Target, DNA modification system-associated small protein, from Bacillota: MTERKNLDELLSVLEKVRSEKYSDVPEELIRQIAYAQYDNQDDRQQARSKTMSLIAEYMNRLNNREG
Starting design, an antibody Fv with heavy and light chains, each numbered sequentially: VH: QVQLPESGPRLVKPSETLSLTCSVSGESIGRSIYNWTWIRQHPGKGLEWIGNIYKKGSAKYSPSLKTRLTISIDTSKNQFYLRLNSATAADTAVYYCARILHPGSSYTVGFQIMDVWGQGTTVTVSS VL: DIVMTQSPLSLPVTPGEPASISCRSSQSLLSLFGRNALDWYLQKPGQSPQLLIYLASNRFSGVPDRFSGSGSGTYFTLKISRVEAEDVGVYYCMQDFHLPYTFGQGTKVEIK

The predicted pose of the binder on its target:
């Protein structure tokens, strides 16, 4: 519970930076990557694998949306 | 209110080109949140996606039609178009144009829905 | 291509009674972002399709609350809590997870 609140506070800071400087990057992508890294901090290979999968899905959906 | 009337010849001879126009009224076709699509419905059957046209002029096509299919857009006329070459009887269908809306915002990974449809136009391919 | 299979294909109903339509996909429609790319459309007699439900469970604007969607992954359900005469027509599920977009065969709902 407390660990999730700390992550939520970090995500709030990241969203401020995202919205001000990198608005083309979806908030949901940043959130899911942060969760993947945080929830798998004891398994770097799994954290990397989940992050790459999230990015690949986002890029595929962007390609389908933007043509 | 947004409307998407389809128009074009209702009878097409085999081997000729099926050509349709979707005329968008009530808003600009160039708005960044919208993409545009063609869908058809064969007699007594369900719906089949044909392809999407994007505001910058690129298109994505159903693999089954890709080799015969061109979809294009003219933002100055507020229209987009379907051309299907080498028509056969299997292309007889009701053709719909539709507007694609992303249900998410820039902060979500959105999916695409077809929130506004034209009334449909029947095209018959017959000698 | 993702194959969408609806059941039943024909659904006679009595007004005032509930109705349920199922849709099964050949692949999971659940994204890594926790959303199911499954939509429901209704085509009333002589009309164009109209959107009812998107992302499996979200009612589109103006859709009565007697319509509800549920399910995740490969199995989805559309429910009408009390069928009205205006609800007759053909219901389609559609996936927008991968191109090409694909539709179910349709379920014809009619008054018996």
């Amino acid at each position: 519970m407390t660990e999730r609140k700390n992550l939520d506070e970090l995500l709030s800071v990241l969203e401020k930076v995202r919205s001000e400087k990198y608005s083309d990057v979806p908030e949901e992508l940043i959130r899911q990557i942060a969760y993947a890294q945080y929830d798998n901090q004891d398994d770097r290979q799994q954290a990397r694998s989940k992050t790459m999968s999230l990015i690949a899905e986002y890029m595929n959906r962007l390609n389908n949306r933007e043509g | 209110q947004v409307q998407l009337p389809e128009s074009g010849p209702r009878l097409v001879k085999p081997s000729e080109t099926l050509s349709l126009t979707c005329s968008v009224s009530g808003e600009s076709i160039g708005r960044s949140i919208y993409n545009w699509t063609w869908i058809r419905q064969h007699p007594g059957k369900g719906l089949e996606w044909i392809g999407n046209i994007y505001k910058k002029g690129s298109a994505k096509y159903s693999p089954s039609l890709k080799t015969r299919l061109t979809i294009s857009i003219d933002t100055s006329k507020n229209q987009f178009y379907l051309r299907l070459n080498s028509a056969t009887a299997a292309d007889t269908a009701v053709y719909y144009c539709a507007r694609i809306l992303h249900p998410g915002s820039s902060y979500t990974v959105g999916f695409q829905i077809m929130d506004v449809w034209g009334q449909g136009t029947t095209v018959t391919v017959s000698s | 291509d993702i194959v969408m299979t609806q059941s039943p294909l024909s659904l006679p109903v009595t007004p005032g009674e509930p109705a349920s339509i199922s849709c099964r996909s050949s692949q999971s429609l659940l994204s890594l972002f926790g959303r199911n790319a499954l939509d429901w459309y209704l085509q009333k007699p002589g009309q164009s399709p109209q959107l009812l439900i998107y992302l499996a469970s979200n009612r589109f604007s103006g859709v009565p609350d007697r319509f509800s969607g549920s399910g995740s992954g490969t199995y989805f359900t559309l429910k009408i809590s009390r069928v009205e005469a205006e609800d007759v027509g053909v219901y389609y599920c559609m996936q927008d997870f991968h191109l090409p977009y694909t539709f179910g065969q349709g379920t014809k709902v009619e008054i018996k």

Everything reported here is computed, not measured: the complexes are predicted structures, and each outcome is a score taken at the predicted binding interface.

## Trial 1: light F97->L

The substitution was light F97->L, in CDR-L3, and it scored far below the incumbent, here the starting design. F97 had made only light contact with the target's E57 and R61. With leucine, the prediction no longer settled on a reliable docked arrangement, so there were no new contacts to read. Leucine is greasy like phenylalanine but has no aromatic ring, and that loss may have mattered. F97 stayed.

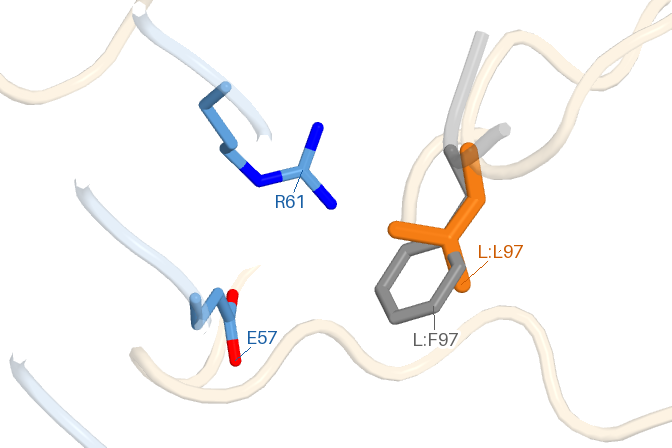
Light F97->L in close-up, laid onto the earlier design's pose, with the old side chain in gray, the new one in orange and the target's E57 and R61 in blue. Only one of the repeated predictions is pictured each time, with dashes for its possible hydrogen bonds; the text goes by what most predictions agree on, which may be fewer bonds.

## Trial 2: heavy F111->K

Heavy F111->K, in CDR-H3, was far inferior by the score. The phenylalanine had rested against the target's R61. Once lysine replaced it, the predicted complex lost its dependable pose. A likely reason is charge: lysine and R61 are both positive, and the ring that had covered the arginine was gone. The starting design remained the incumbent.

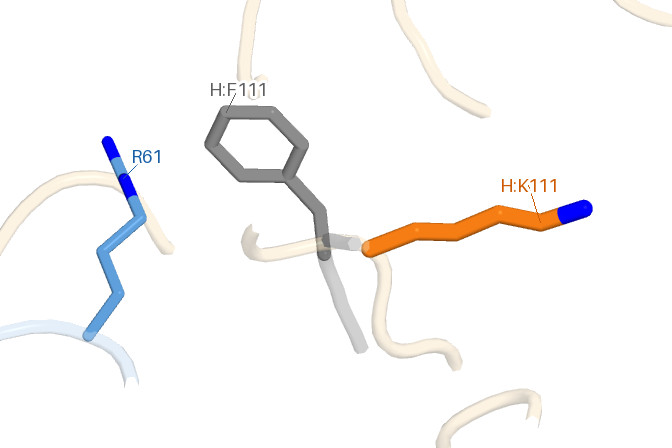
Heavy F111->K in close-up, with the target's R61.

## Trial 3: heavy N35->Y, heavy Y54->D, light L99->N

Three substitutions were made together: heavy N35->Y in CDR-H1, heavy Y54->D in CDR-H2 and light L99->N in CDR-L3. The variant scored far below the incumbent, and its binding mode could not be predicted with confidence.

All three positions had touched the end of the target's chain. The N35 side chain held an H-bond to the backbone of R65. Y54 did the same with the backbone of N64, while its ring lay across N64, R65, E66 and G67. L99 sat against N64. Aspartate is too small to replace a tyrosine's broad surface, which may be part of the explanation, but the trial cannot divide the blame among the three. None was kept.

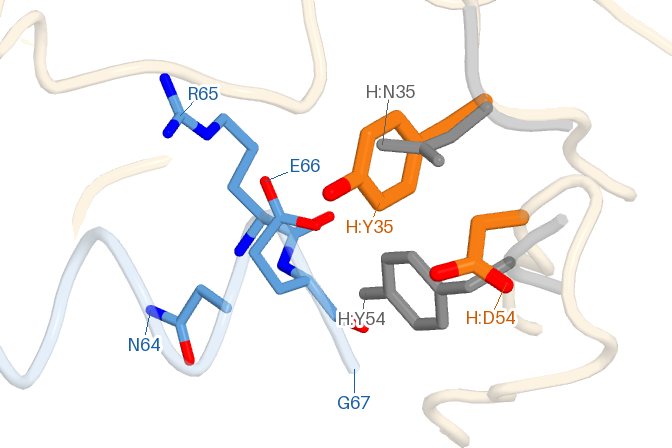
Heavy Y54->D and heavy N35->Y in close-up, laid onto the earlier design's pose, with the target's N64, R65, E66 and G67.

## Trial 4: light L99->M

Light L99->M was tested alone, and it too fell far below the incumbent. L99, in CDR-L3, had a single contact, with the target's N64. Methionine is also hydrophobic and of similar size, yet the prediction lost its firm pose. The contacts do not explain so large a drop from so mild a change. Leucine stayed.

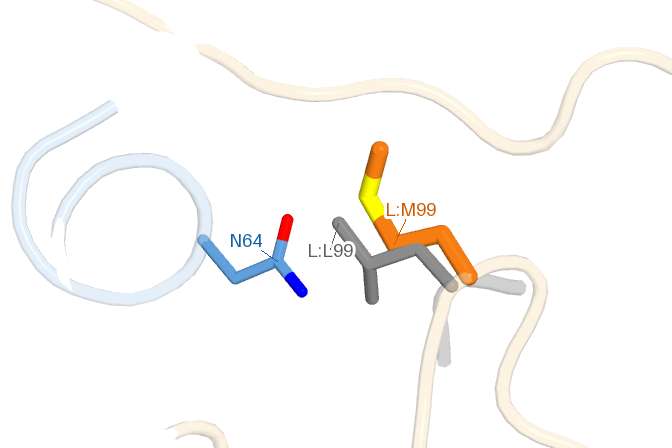
Light L99->M in close-up, laid onto the earlier design's pose, with the target's N64.

## Trial 5: heavy Y54->W, light R35->S, light L99->I

This trial combined heavy Y54->W in CDR-H2, light R35->S in CDR-L1 and light L99->I in CDR-L3. By the score it was far inferior, again without a trustworthy docked arrangement.

Y54 had covered N64 to G67 and bonded to the backbone of N64, L99 had leaned on N64, and R35 had formed a salt bridge with the target's E28. Serine carries no charge, so it could not have kept that salt bridge. This is a plausible contributor, though the other two substitutions may have done as much harm. The starting design was still the incumbent.

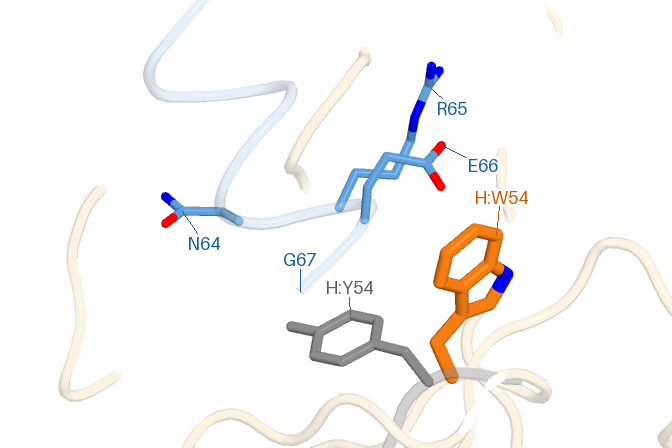
Heavy Y54->W in close-up, laid onto the earlier design's pose, with the target's N64, R65, E66 and G67.

## Trial 6: heavy I33->E

Heavy I33->E, in CDR-H1, scored above the incumbent and was carried forward. Neither the isoleucine nor the glutamate made a steady contact with the target. The change swapped a greasy side chain for a negatively charged one, but the contacts do not show why that helped.

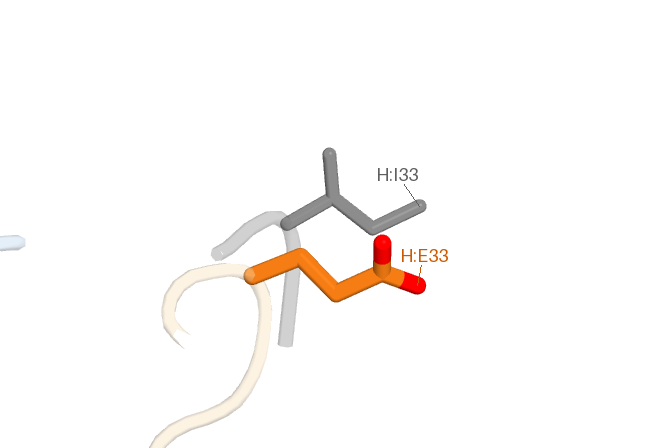
Heavy I33->E in close-up, where no target residue is close enough to be drawn.

## Trial 7: light A37->F

Light A37->F, in CDR-L1, was superior by the score and joined E33 in the incumbent. Alanine had been too short for any steady contact with the target. The phenylalanine lay against R61. The gain probably came from this added surface, since a flat aromatic ring can sit well against an arginine side chain.

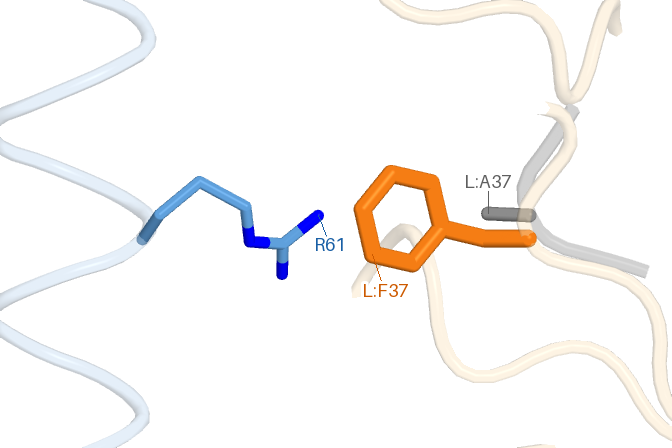
Light A37->F in close-up, with the target's R61.

## Trial 8: heavy S58->T, heavy G104->Y, light F97->Y

The three substitutions were heavy S58->T in CDR-H2, heavy G104->Y in CDR-H3 and light F97->Y in CDR-L3. Together they scored above the incumbent, and all three were kept.

The clearest change was at light 97. In the incumbent, F97 had rested on E57, and its backbone had bonded to R61. Tyrosine kept both contacts and added a side-chain H-bond to E57, which fits a ring that now carries a polar hydroxyl. T58 only brushed G67, where S58 had lightly met E66 and G67, and Y104 just reached S23. Elsewhere on the heavy chain, the side chains of K56 and K60 gained H-bonds to the backbones of E66 and N63, and S106 gained one to R18, though K60 no longer lay against N63. The score belongs to the set, not to any one member.

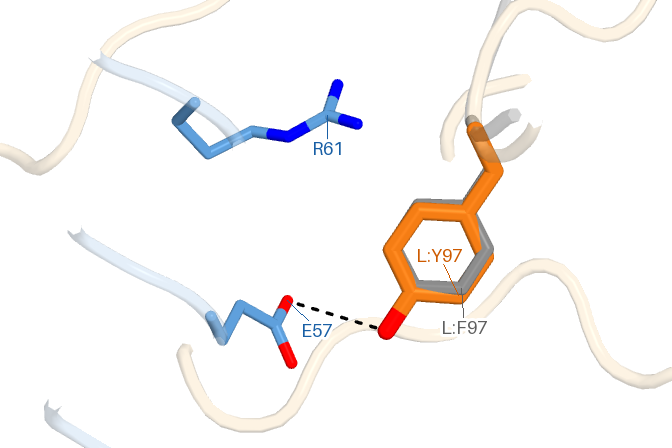
Light F97->Y in close-up, with the target's E57 and R61.

## Trial 9: light L32->I

Light L32->I, in CDR-L1, came out level with the incumbent, so it was not adopted. Isoleucine still nestled against S53, L54 and E57, as leucine had, but the backbone H-bond to E57 was gone. Light Y97 picked up contact with R61, while heavy Y54 lost its contacts with N64 and heavy K56 its bond to the backbone of E66. The two side chains are equally large and equally greasy, which may be why the score hardly moved.

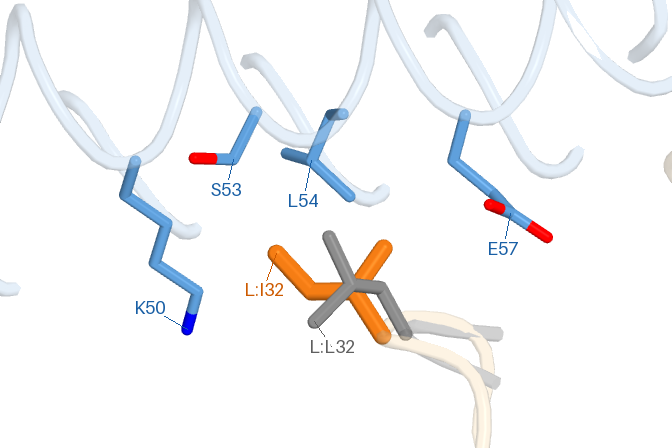
Light L32->I in close-up, with the target's K50, S53, L54 and E57.

## Trial 10: heavy K60->Y

Heavy K60->Y, in CDR-H2, scored far below the incumbent. The lysine had bonded to both the backbone and the side chain of N63 and had lain along G67. With tyrosine, no reliable pose emerged. Tyrosine is polar at its tip, but it lacks lysine's long, flexible, charged chain, and that may be what this spot needs. K60 stayed.

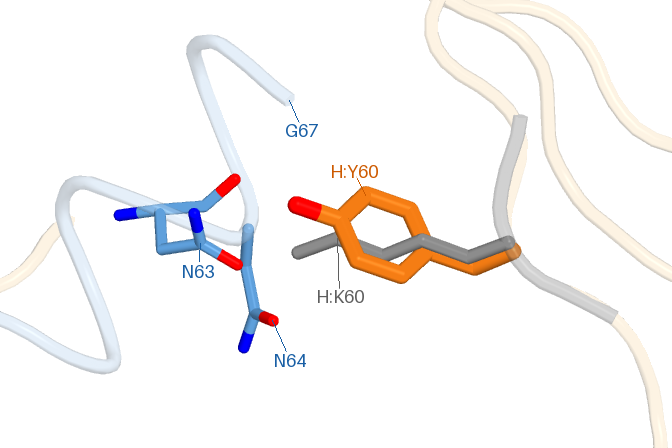
Heavy K60->Y in close-up, laid onto the earlier design's pose, with the target's N63, N64 and G67.

## Trial 11: heavy H102->F, light S31->A, light F33->A

Heavy H102->F in CDR-H3 was combined with light S31->A and light F33->A in CDR-L1. The result was far inferior by the score, and the docked arrangement became uncertain.

H102 had sat against R65, and S31 had only skimmed E57. F33 had much more to lose, having filled a patch formed by E28, L29, Q32, L54 and E57. Alanine is far too small to fill that patch, so F33->A is a reasonable suspect, though nothing here isolates it. The incumbent was unchanged.

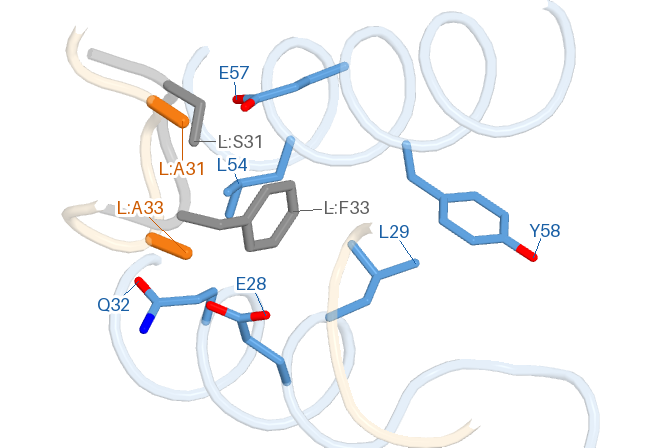
Light F33->A and light S31->A in close-up, with the target's E28, L29, Q32, L54, E57 and Y58.

## Trial 12: light D96->Y

Light D96->Y, in CDR-L3, scored below the incumbent, a plain loss but not a collapse. The backbone of D96 had bonded to R61, and Y96 did no more than graze that residue. On the heavy chain, K60 lost its bond to the backbone of N63, and S106 lost its bonds to R18 and to the backbone of S23. The much bulkier tyrosine may have shifted the loop. D96 was retained.

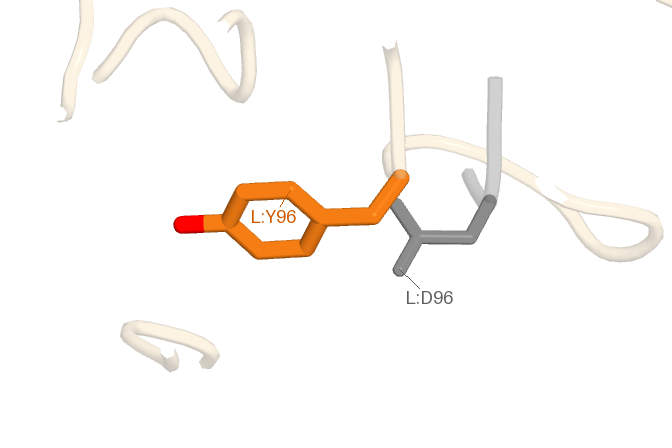
Light D96->Y in close-up, where no target residue is close enough to be drawn.

## Trial 13: heavy Y54->S, heavy V109->F, light F33->I

This trial joined heavy Y54->S in CDR-H2, heavy V109->F in CDR-H3 and light F33->I in CDR-L1. It scored far below the incumbent, this time with a pose that could be read.

S54 had no steady contact left, where Y54 had covered N64 to G67. I33 kept only Q32 from the wide patch under F33. F109 held its backbone H-bond to E28 and its place against P26, E28 and Y58, gaining L29 but losing R61. Heavy K56 also lost its contacts with E66 and G67. The shrunken surfaces at 54 and 33 are the likelier causes, but the trial does not separate them. None of the three was kept.

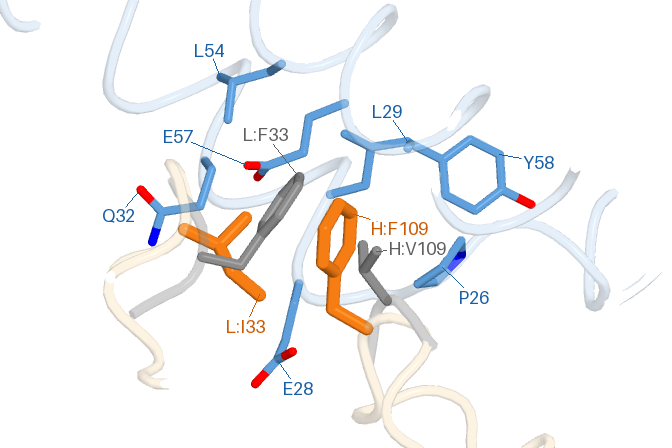
Heavy V109->F and light F33->I in close-up, with the target's P26, E28, L29, Q32, L54, E57 and Y58.

## Trial 14: heavy Y54->R, heavy V109->I, light Y97->L

Heavy Y54->R, heavy V109->I and light Y97->L were made together, and the variant was far inferior by the score.

R54 still met E66 and G67, with an H-bond to the backbone of E66, but it lost N64 and R65. I109 kept all of valine's contacts and added L29. L97 gave up tyrosine's contacts with E57 and its backbone bond to R61, leaving slight touches on N60 and R61. Light S31 gained an H-bond to E57, while heavy K56 again lost E66 and G67. Leucine cannot form tyrosine's side-chain H-bond, which probably cost something, but the share of each substitution is unknown. The incumbent stood.

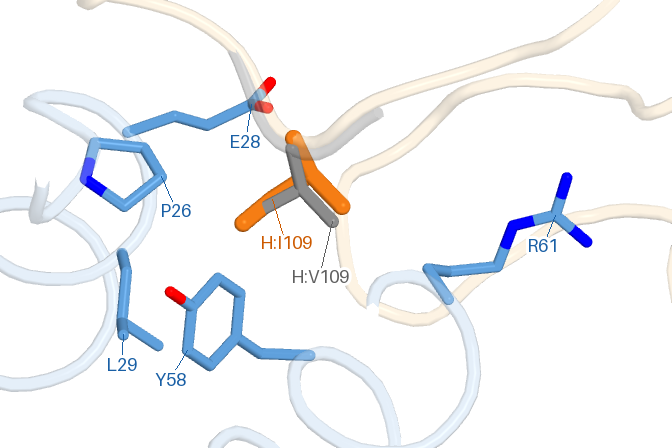
Heavy V109->I in close-up, with the target's P26, E28, L29, Y58 and R61.

## Trial 15: heavy K60->D

Heavy K60->D scored far below the incumbent, and the predicted pose was no longer dependable. The lysine's bonds to N63 and its contact with G67 had no readable replacement. Aspartate is shorter and carries the opposite charge, so it probably could not reach or interact as lysine had. K60 stayed once more.

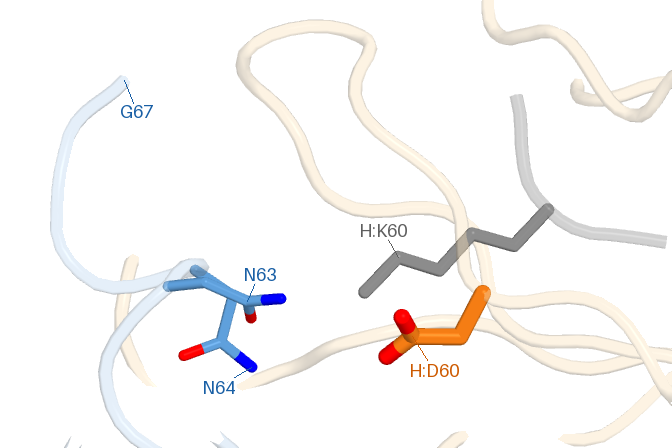
Heavy K60->D in close-up, with the target's N63, N64 and G67.

## Trial 16: heavy Y107->D

Heavy Y107->D, in CDR-H3, was inferior by the score, by a plain margin. The backbone pairing with E27 and E28 survived, but the tyrosine's side-chain contact with E27 did not. Nearby, S106 lost its bonds to R18 and to the backbone of S23, and V109 moved off E28. Placing a negative aspartate beside two glutamates was probably unfavorable. Y107 was retained.

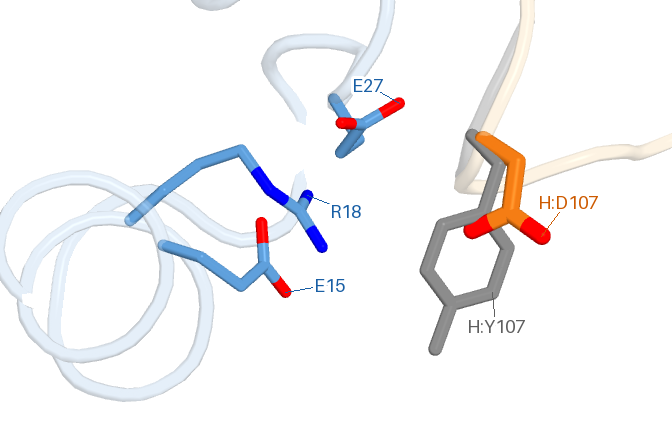
Heavy Y107->D in close-up, with the target's E15, R18 and E27.

## Overall best

The best design was the one reached in Trial 8. It carries heavy I33->E, S58->T and G104->Y, and light A37->F and F97->Y, and it scored far above the starting design.

Final design: VH: QVQLPESGPRLVKPSETLSLTCSVSGESIGRSEYNWTWIRQHPGKGLEWIGNIYKKGTAKYSPSLKTRLTISIDTSKNQFYLRLNSATAADTAVYYCARILHPYSSYTVGFQIMDVWGQGTTVTVSS VL: DIVMTQSPLSLPVTPGEPASISCRSSQSLLSLFGRNFLDWYLQKPGQSPQLLIYLASNRFSGVPDRFSGSGSGTYFTLKISRVEAEDVGVYYCMQDYHLPYTFGQGTKVEIK

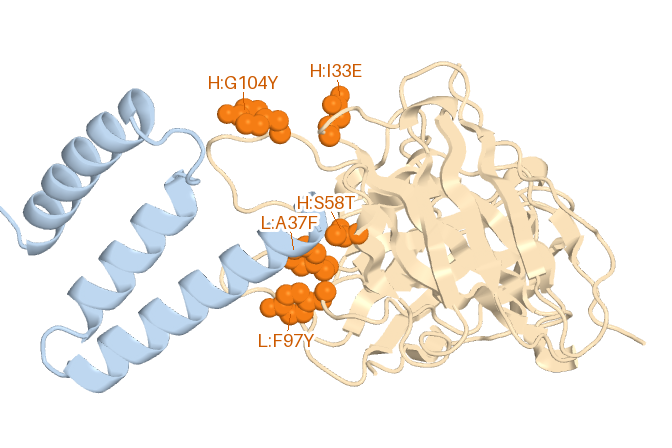
The whole final complex, with the target in pale blue, the binder in pale orange and the side chains that differ from the start as orange spheres.

## What this target wants from a binder

The predictions favor a binder that grips the end of the target's chain, N63 to G67, with the heavy chain. Y54 supplies a broad aromatic surface there. D, W, S and R all appeared in failed trials, though always beside other substitutions. K60 has firmer support: Y and D each failed alone, so a long, flexible, positive side chain looks best.

Around E57 and R61, the light chain does best with aromatic residues. F37 helped by itself. At 97, leucine failed alone, while tyrosine, which adds an H-bond to E57, came in with a winning set. D96 is best left in place, and lysine at heavy 111, facing R61, is best avoided.

Near E27 and E28, the predictions favor keeping heavy Y107 and avoiding an acid there. Light R35 offers a matching positive charge for E28, though its loss was tested only in company. Light F33 seems to need its large ring, with the same caution. Light L32 tolerated isoleucine, but light L99 did not tolerate even methionine, for reasons the contacts leave open. The benefit of heavy E33 is equally unexplained and is better treated as an observation than a rule.